# Shaping a minibinder against ribosomal protein S16

A tryptophan in a target loop stands out at this binding site, beside a helix bearing phenylalanine and tyrosine rings. The target is ribosomal protein S16 from Thermococcaceae, and the 74-residue minibinder meets it with helices 1 and 3.

Target sequence: MGVEEVKVVEVRNLRKSLGGREVLRGVNLEVERGEIHGFLGPNGAGKTTTLRNLLGLLRPDAGEVRVFGREPSRDMFRRVGVMFEYEVLNPDWTVIENLLFCSYARGLGEAEAREALERVGFGREHWDKKFKELSKGMKRRVSLASALVHDPELLILDEPTSGLDPTARIEIRTLLLKLKEDGKTVLFSSHDLAEVQKVADRVTVIAGGVTRAVFKVAEVEDLEEAYVEAVGVRT

Starting binder: MDKNFEELLEKLYKLIKKANEVKKTDPEKFKKYLPEIDDLIEQLEKEAKKVSSENKEYYEVKLINIYFEFVLLQ

This is the structural model for those sequences.
């Protein structure tokens, strides 16, 4: 029975070993359509490994992973935009050349590349600059534009505000809020509680390869206390 | 860093630009570009395997991004 999913991402009891070491030991994650969902935990908790399973780059050892109600497949990227923690755009190409490559690779045209840059508010005076000449915040904004070229329904963002100064963090968060306002679903990883609290509707906490808690941000008065309790209590 | 990989990327960019120029007006000509695009992607895969261990993850992530971007072209 086909159901229009309220949940666009479903991870159930995900387990995964890498190099003989069990990295994921029971991860649960559910992302509802139209929300901004924070996947929060310390570095090394299994966030990137979980996202790679969602992207079909890794196969679960046990448990289930579903995106739009199906196991991950290459086809889902028609509906999914991805921003990696590593900057994958070509440093020696201009901003517009990078966006044109992303657009053409998806069978789209110059208009979509330009619209993506305008959507993230990236000034036209910078389009002919080489990517490597940009500040870290500017690079992040261009990378987000590249994830948006094909107008996806779901964005999966790995550490989208990490390493940025406060002004650049505000700018990225404002873009995430605008994407939600436009009807998009956003899943982002972070190790920074304050960043998650400022933008997420719901938070899933992971530590030691295990889901520890799920919060609706609006329902928690002291998210820091709740986070510390979820991460720090282990018997 | 790996100049061969970067040269192949430049060739790939020029090729998809040419393919895109005819996609709507001459679909049969567009389809003839697809094998050439696939060949360049294979060459990129081979070059990525040659890179030193310190750059391996960077090029692996670039390849993953390329694979996912070309979903709509096919």

Every structure and outcome here is predicted, and none is measured. Each step makes one or more swaps in the reference, the best binder so far, beginning with the starting design.

## 1. E57Y

Binder Glu57, on helix 3, forms a salt bridge with target Arg52 and hydrogen-bonds to target Tyr86 while resting against it. Does E57Y strengthen or weaken the complex?

It greatly weakens the predicted complex and is discarded. No reliable pose emerges, but tyrosine is neutral, so losing the charge pair is a likely cause.

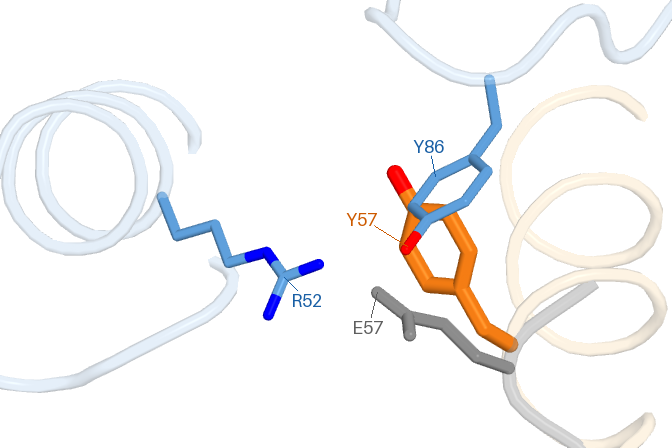
E57Y overlaid on the reference pose, with the old side chain gray, the new one orange, and target Arg52 and Tyr86 blue. These views use one predicted model apiece and draw its polar contacts as dashes; the discussion ignores those that don't recur across predictions.

## 2. L9K+I16Y

On binder helix 1, Leu9 touches target Trp93, and Ile16 touches target Phe101, Tyr104 and Ala105. Which way does binding move with L9K+I16Y?

Predicted binding falls steeply, so the reference stands. The binder's placement becomes uncertain. A charge in a nonpolar contact or an oversized ring could be responsible, and the two cannot be separated.

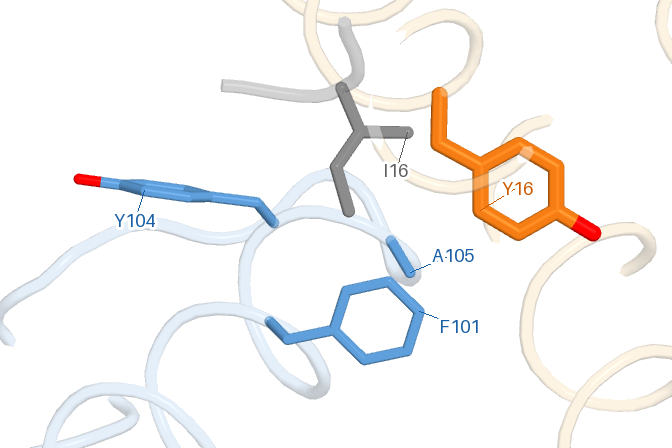
I16Y beside target Phe101, Tyr104 and Ala105.

## 3. V71E

Binder Val71, on helix 3, leans on target Arg74 and hydrogen-bonds through its backbone to target Arg78. Is V71E expected to increase affinity?

No; a decrease is expected, and valine stays. The variant has no dependable pose. Nearby arginines might seem to invite an acid, but nonpolar packing may matter more here.

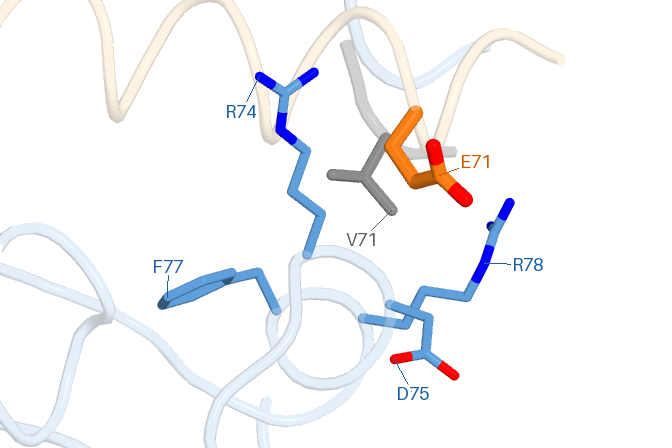
V71E among target Arg74, Asp75, Phe77 and Arg78.

## 4. K62W

Binder Lys62, on helix 3, lies against Val88 in a target loop. Does K62W favour binding or disfavour it?

It disfavours predicted binding in this reference and is set aside. With no trustworthy pose, the contacts cannot explain why.

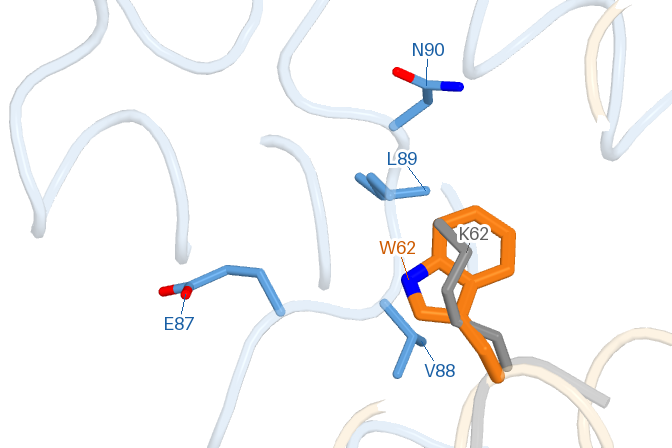
K62W beside target Glu87, Val88, Leu89 and Asn90.

## 5. Y58I+L72Y

On binder helix 3, Tyr58 grazes target Glu87, Leu89 and Pro91, while Leu72 rests on target Arg78 and Arg106. Does Y58I+L72Y strengthen or weaken the complex?

The modelled complex is far weaker, and neither swap is kept. Its geometry is unresolved. Tyrosine may crowd the arginines, though removing the ring at binder position 58 could equally be the cause.

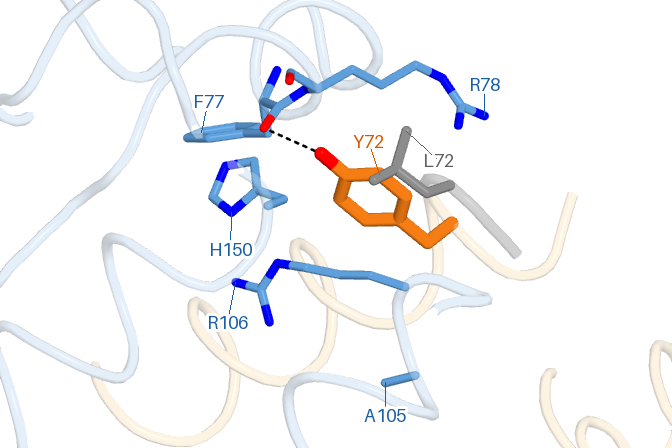
L72Y with target Phe77, Arg78, Arg106 and His150.

## 6. Y13H

Binder Tyr13, on helix 1, nestles among target Trp93, Glu97, Phe101 and Tyr104. In which direction does Y13H move binding?

Sharply downward in the prediction, so the reference holds. No convincing pose is found. Histidine is smaller and more polar, and probably suits this aromatic cluster less well than a six-membered carbon ring.

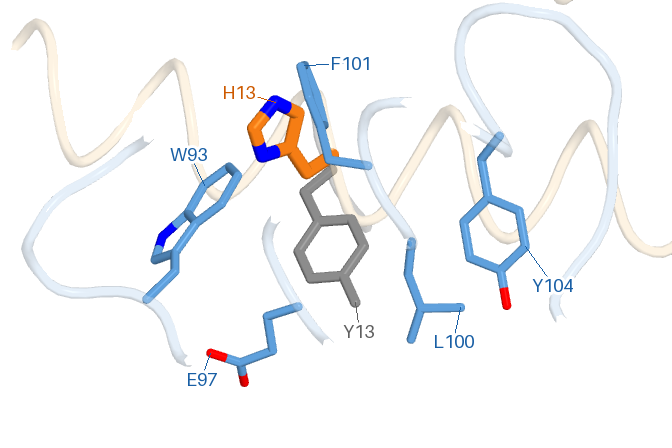
Y13H overlaid on the reference pose, with target Trp93, Glu97, Phe101 and Tyr104.

## 7. Y58K

Binder Tyr58 only brushes the target loop at Glu87, Leu89 and Pro91. Is Y58K expected to raise affinity?

No; a large drop is expected, and tyrosine stays. The variant cannot be placed reliably, and such light contacts do not explain the loss. The ring might support the binder's own fold.

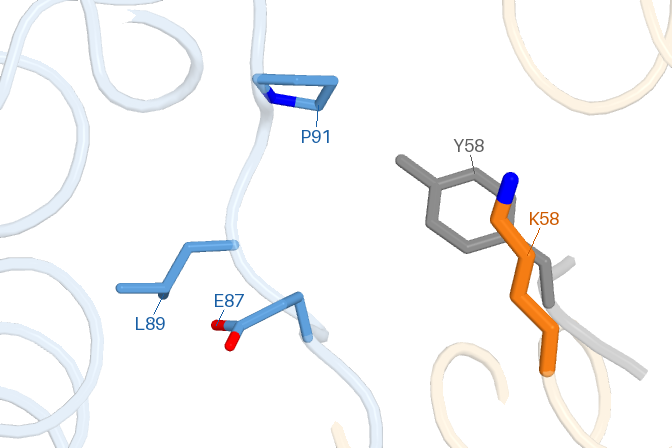
Y58K near target Glu87, Leu89 and Pro91.

## 8. E69M

Binder Glu69, on helix 3, sits against target Cys102 and Arg106. Does E69M favour binding or disfavour it?

It strongly favours predicted binding and enters the reference. Met69 keeps both contacts and adds target Phe101 and Ala105, while binder Phe68 gains target Val82. Glutamate forms no salt bridge here, so a flexible nonpolar chain probably fills the space without the cost of burying a charge.

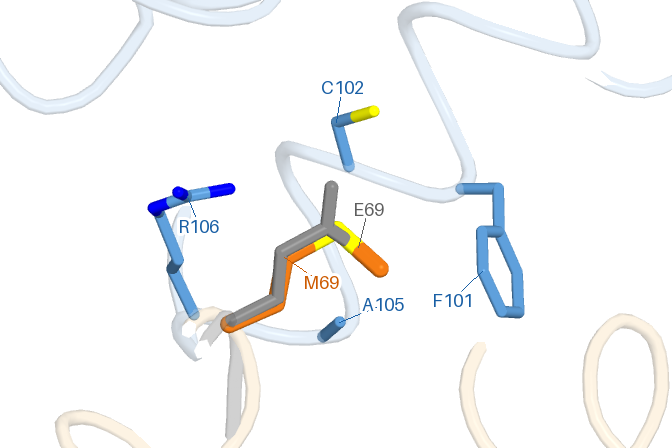
E69M with target Phe101, Cys102, Ala105 and Arg106.

## 9. K23N

Binder Lys23, on helix 1, scarcely reaches target Gly107 in this reference. Does K23N strengthen or weaken the complex?

It is predicted to do neither, and lysine stays. Asn23 makes no lasting target contact, suggesting that this edge position contributes little.

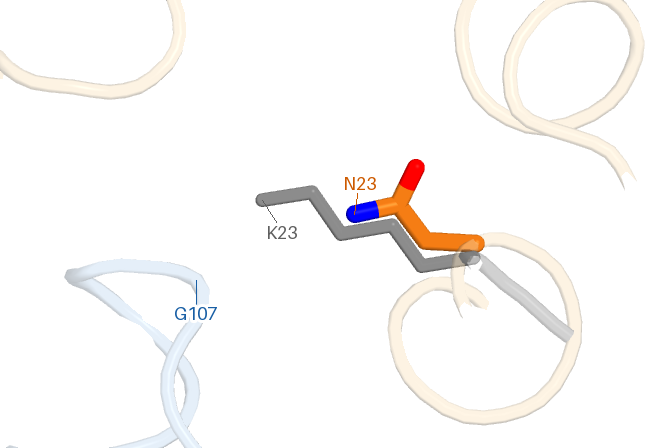
K23N near target Gly107.

## 10. N20T+N65M

Binder Asn20, on helix 1, touches target Tyr104 and hydrogen-bonds to its backbone. Binder Asn65, on helix 3, meets target Phe84 and Val88. Where does binding go with N20T+N65M?

Computed binding goes far down, and both swaps are dropped. Thr20 still touches Tyr104 but lacks the hydrogen bond, while Met65 adds target Val82. Binder Val61 and Val71 lose target Tyr86 and Phe77, respectively. The missing bond or a shift caused by methionine could account for the fall.

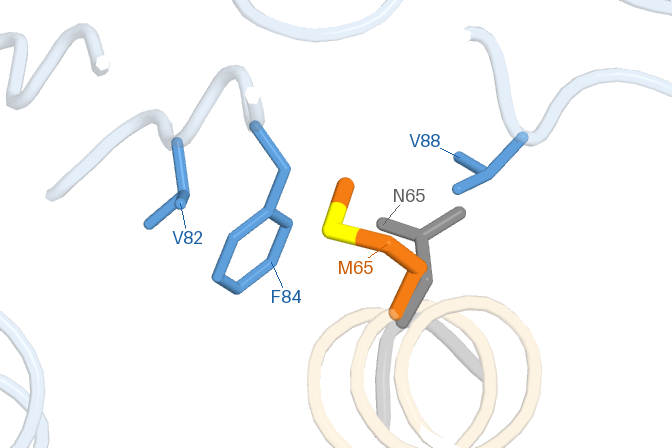
N65M with target Val82, Phe84 and Val88.

## 11. F70V

Binder Phe70, on helix 3, rests on target Ala105. Is F70V expected to increase affinity?

No; little change is expected, so the reference stands. Val70 only skims Ala105, and binder Ile16 and Val71 lose target Phe101 and Phe77, respectively. A large ring seems unnecessary here.

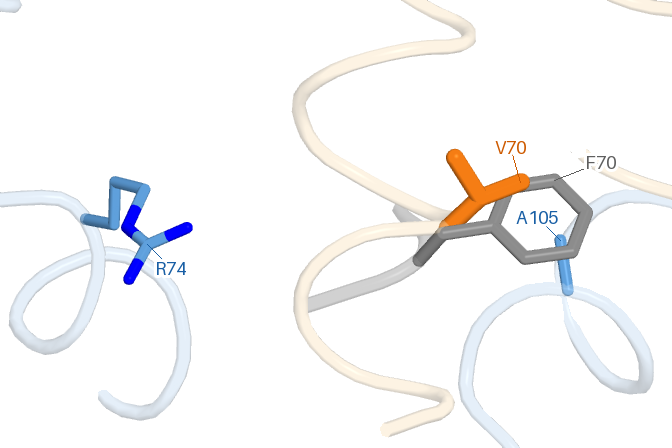
F70V near target Arg74 and Ala105.

## 12. K62W

With Met69 in the reference, binder Lys62 touches target Val88 and hydrogen-bonds to its backbone. Does K62W favour binding or disfavour it here?

It strongly favours modelled binding and is carried forward. Trp62 covers target Val88 and Leu89. Binder Glu6 gains packing against target Asn90 and Asp92, and binder Tyr58 against target Tyr86, although binder Phe68 loses target Val82.

The broad ring plausibly seats the binder along this loop. The same swap fares worse in step 4, so its benefit appears to depend on Met69, the only sequence difference between the two references.

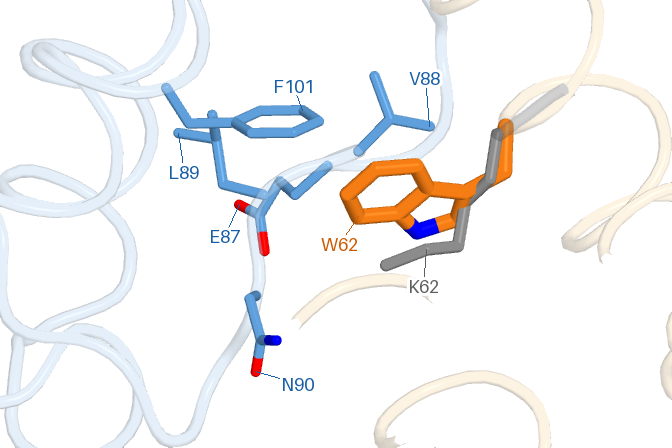
K62W with target Val88, Leu89, Asn90 and Phe101.

## 13. N20K+F70M

Binder Asn20 hydrogen-bonds to the backbone of target Tyr104 and touches both it and Gly107. Binder Phe70 meets target Ala105. Does N20K+F70M strengthen or weaken the complex?

The predicted complex weakens greatly, with no settled pose, and the pair is rejected. Since position 70 tolerates valine, suspicion falls on losing the asparagine's hydrogen bond, but neither swap is tested alone.

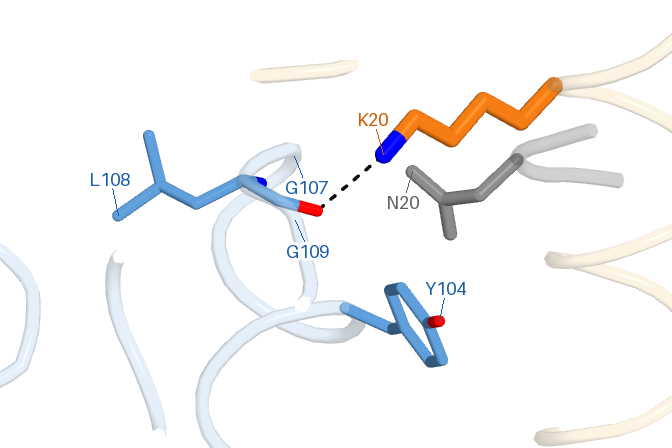
N20K beside target Tyr104, Gly107, Leu108 and Gly109.

## 14. Y67K

Binder Tyr67, on helix 3, makes a backbone hydrogen bond to target Arg74. Which way does binding move with Y67K?

Predicted binding stays about flat, and the reference is unchanged. Lys67 has no persistent target contact. Binder Trp62 gains target Asn90, while binder Val71 loses target Phe77. The bond to Arg74 seems dispensable.

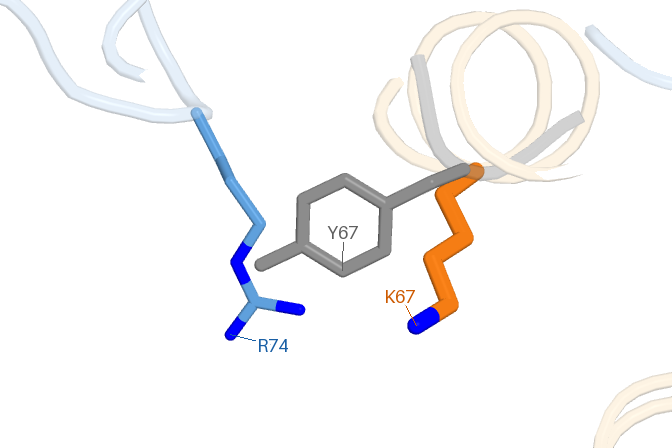
Y67K near target Arg74.

## 15. L12H

Binder Leu12, on helix 1, presses against target Phe101. Is L12H expected to improve affinity?

No; a large decrease is expected, and leucine stays. His12 still touches Phe101, but binder Tyr13, Ile16 and Tyr67 lose their contacts with target Glu97, Phe101 and Arg74, respectively. Binder Trp62 and Leu72 pick up target Asn90 and Phe77 without making up the difference. A polar ring probably unsettles the hydrophobic packing around Phe101.

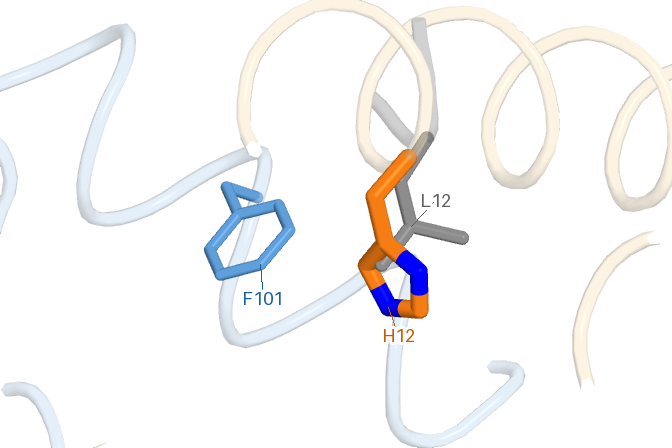
L12H beside target Phe101.

## 16. K23R

Binder Lys23 makes only glancing contact with target Gly107. Does K23R favour binding or disfavour it?

Neither, by prediction, so it is not adopted. Arg23 rests on Gly107 and hydrogen-bonds to its backbone. At the interface's edge, that bond may merely replace one with water.

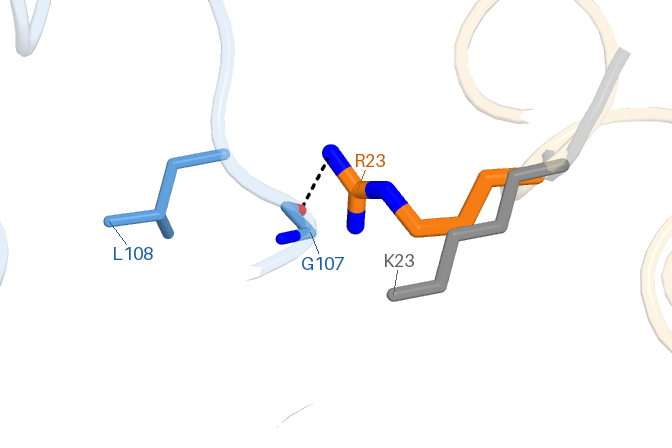
K23R near target Gly107 and Leu108.

## 17. Y13F+F70L

Binder Tyr13 contacts target Trp93, Glu97, Leu100, Phe101 and Tyr104, and binder Phe70 contacts target Ala105. Does Y13F+F70L strengthen or weaken the complex?

It strengthens the predicted complex, and both swaps join the reference. Phe13 and Leu70 keep the same partners. Binder Trp62 gains target Asn90, while binder Ile16, Tyr67 and Val71 lose target Phe101, Arg74 and Phe77, respectively. Shedding a hydroxyl may suit the aromatic cluster, or leucine may fit Ala105 more neatly. The contacts do not decide, so credit belongs to the pair.

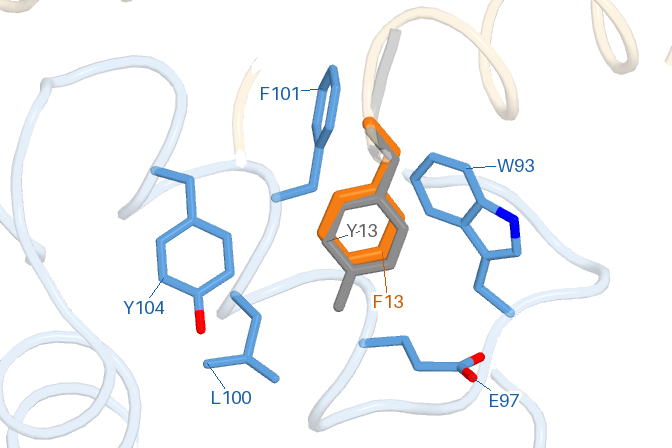
Y13F among target Trp93, Glu97, Leu100, Phe101 and Tyr104.

## What this target wants

The best design carries Y13F+K62W+E69M+F70L. It has a confidently modelled interface and is predicted to bind far better than the start.

Final binder: MDKNFEELLEKLFKLIKKANEVKKTDPEKFKKYLPEIDDLIEQLEKEAKKVSSENKEYYEVWLINIYFMLVLLQ

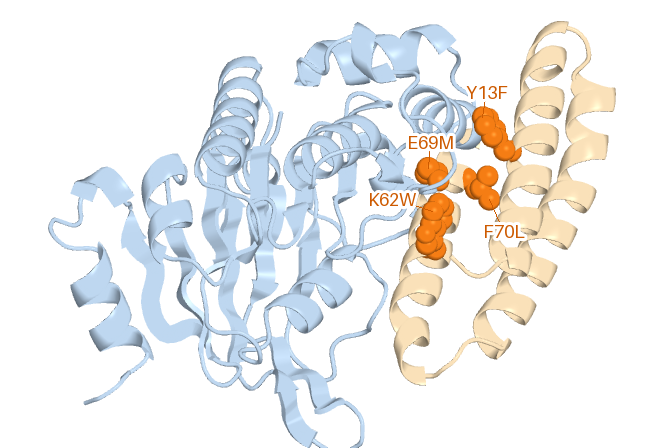
The final complex, with the target pale blue, the binder pale orange, and side chains that differ from the start as orange spheres.

On binder helix 3, the predictions favour a flexible nonpolar side chain at 69, against target Phe101, Cys102, Ala105 and Arg106. With that methionine present, they favour tryptophan at 62, along the target loop from Val88 to Asn90. They also favour keeping binder Glu57 opposite target Arg52, along with binder Tyr58 and Val71. Binder Val61, Ile64 and Phe68 pack around target Phe84, though no swap tests them.

On binder helix 1, the predictions favour leucine at 12 and a phenyl ring at 13, both facing target Phe101. Binder Leu9, Ile16 and Asn20 look worth keeping, as do Asn65 and Leu72 on helix 3, but that evidence comes only from paired swaps. Binder positions 23, 67 and 70 tolerate some change.

The predictions argue against histidine in the aromatic cluster, a charge at binder position 58 or 71, and giving up the salt bridge to target Arg52.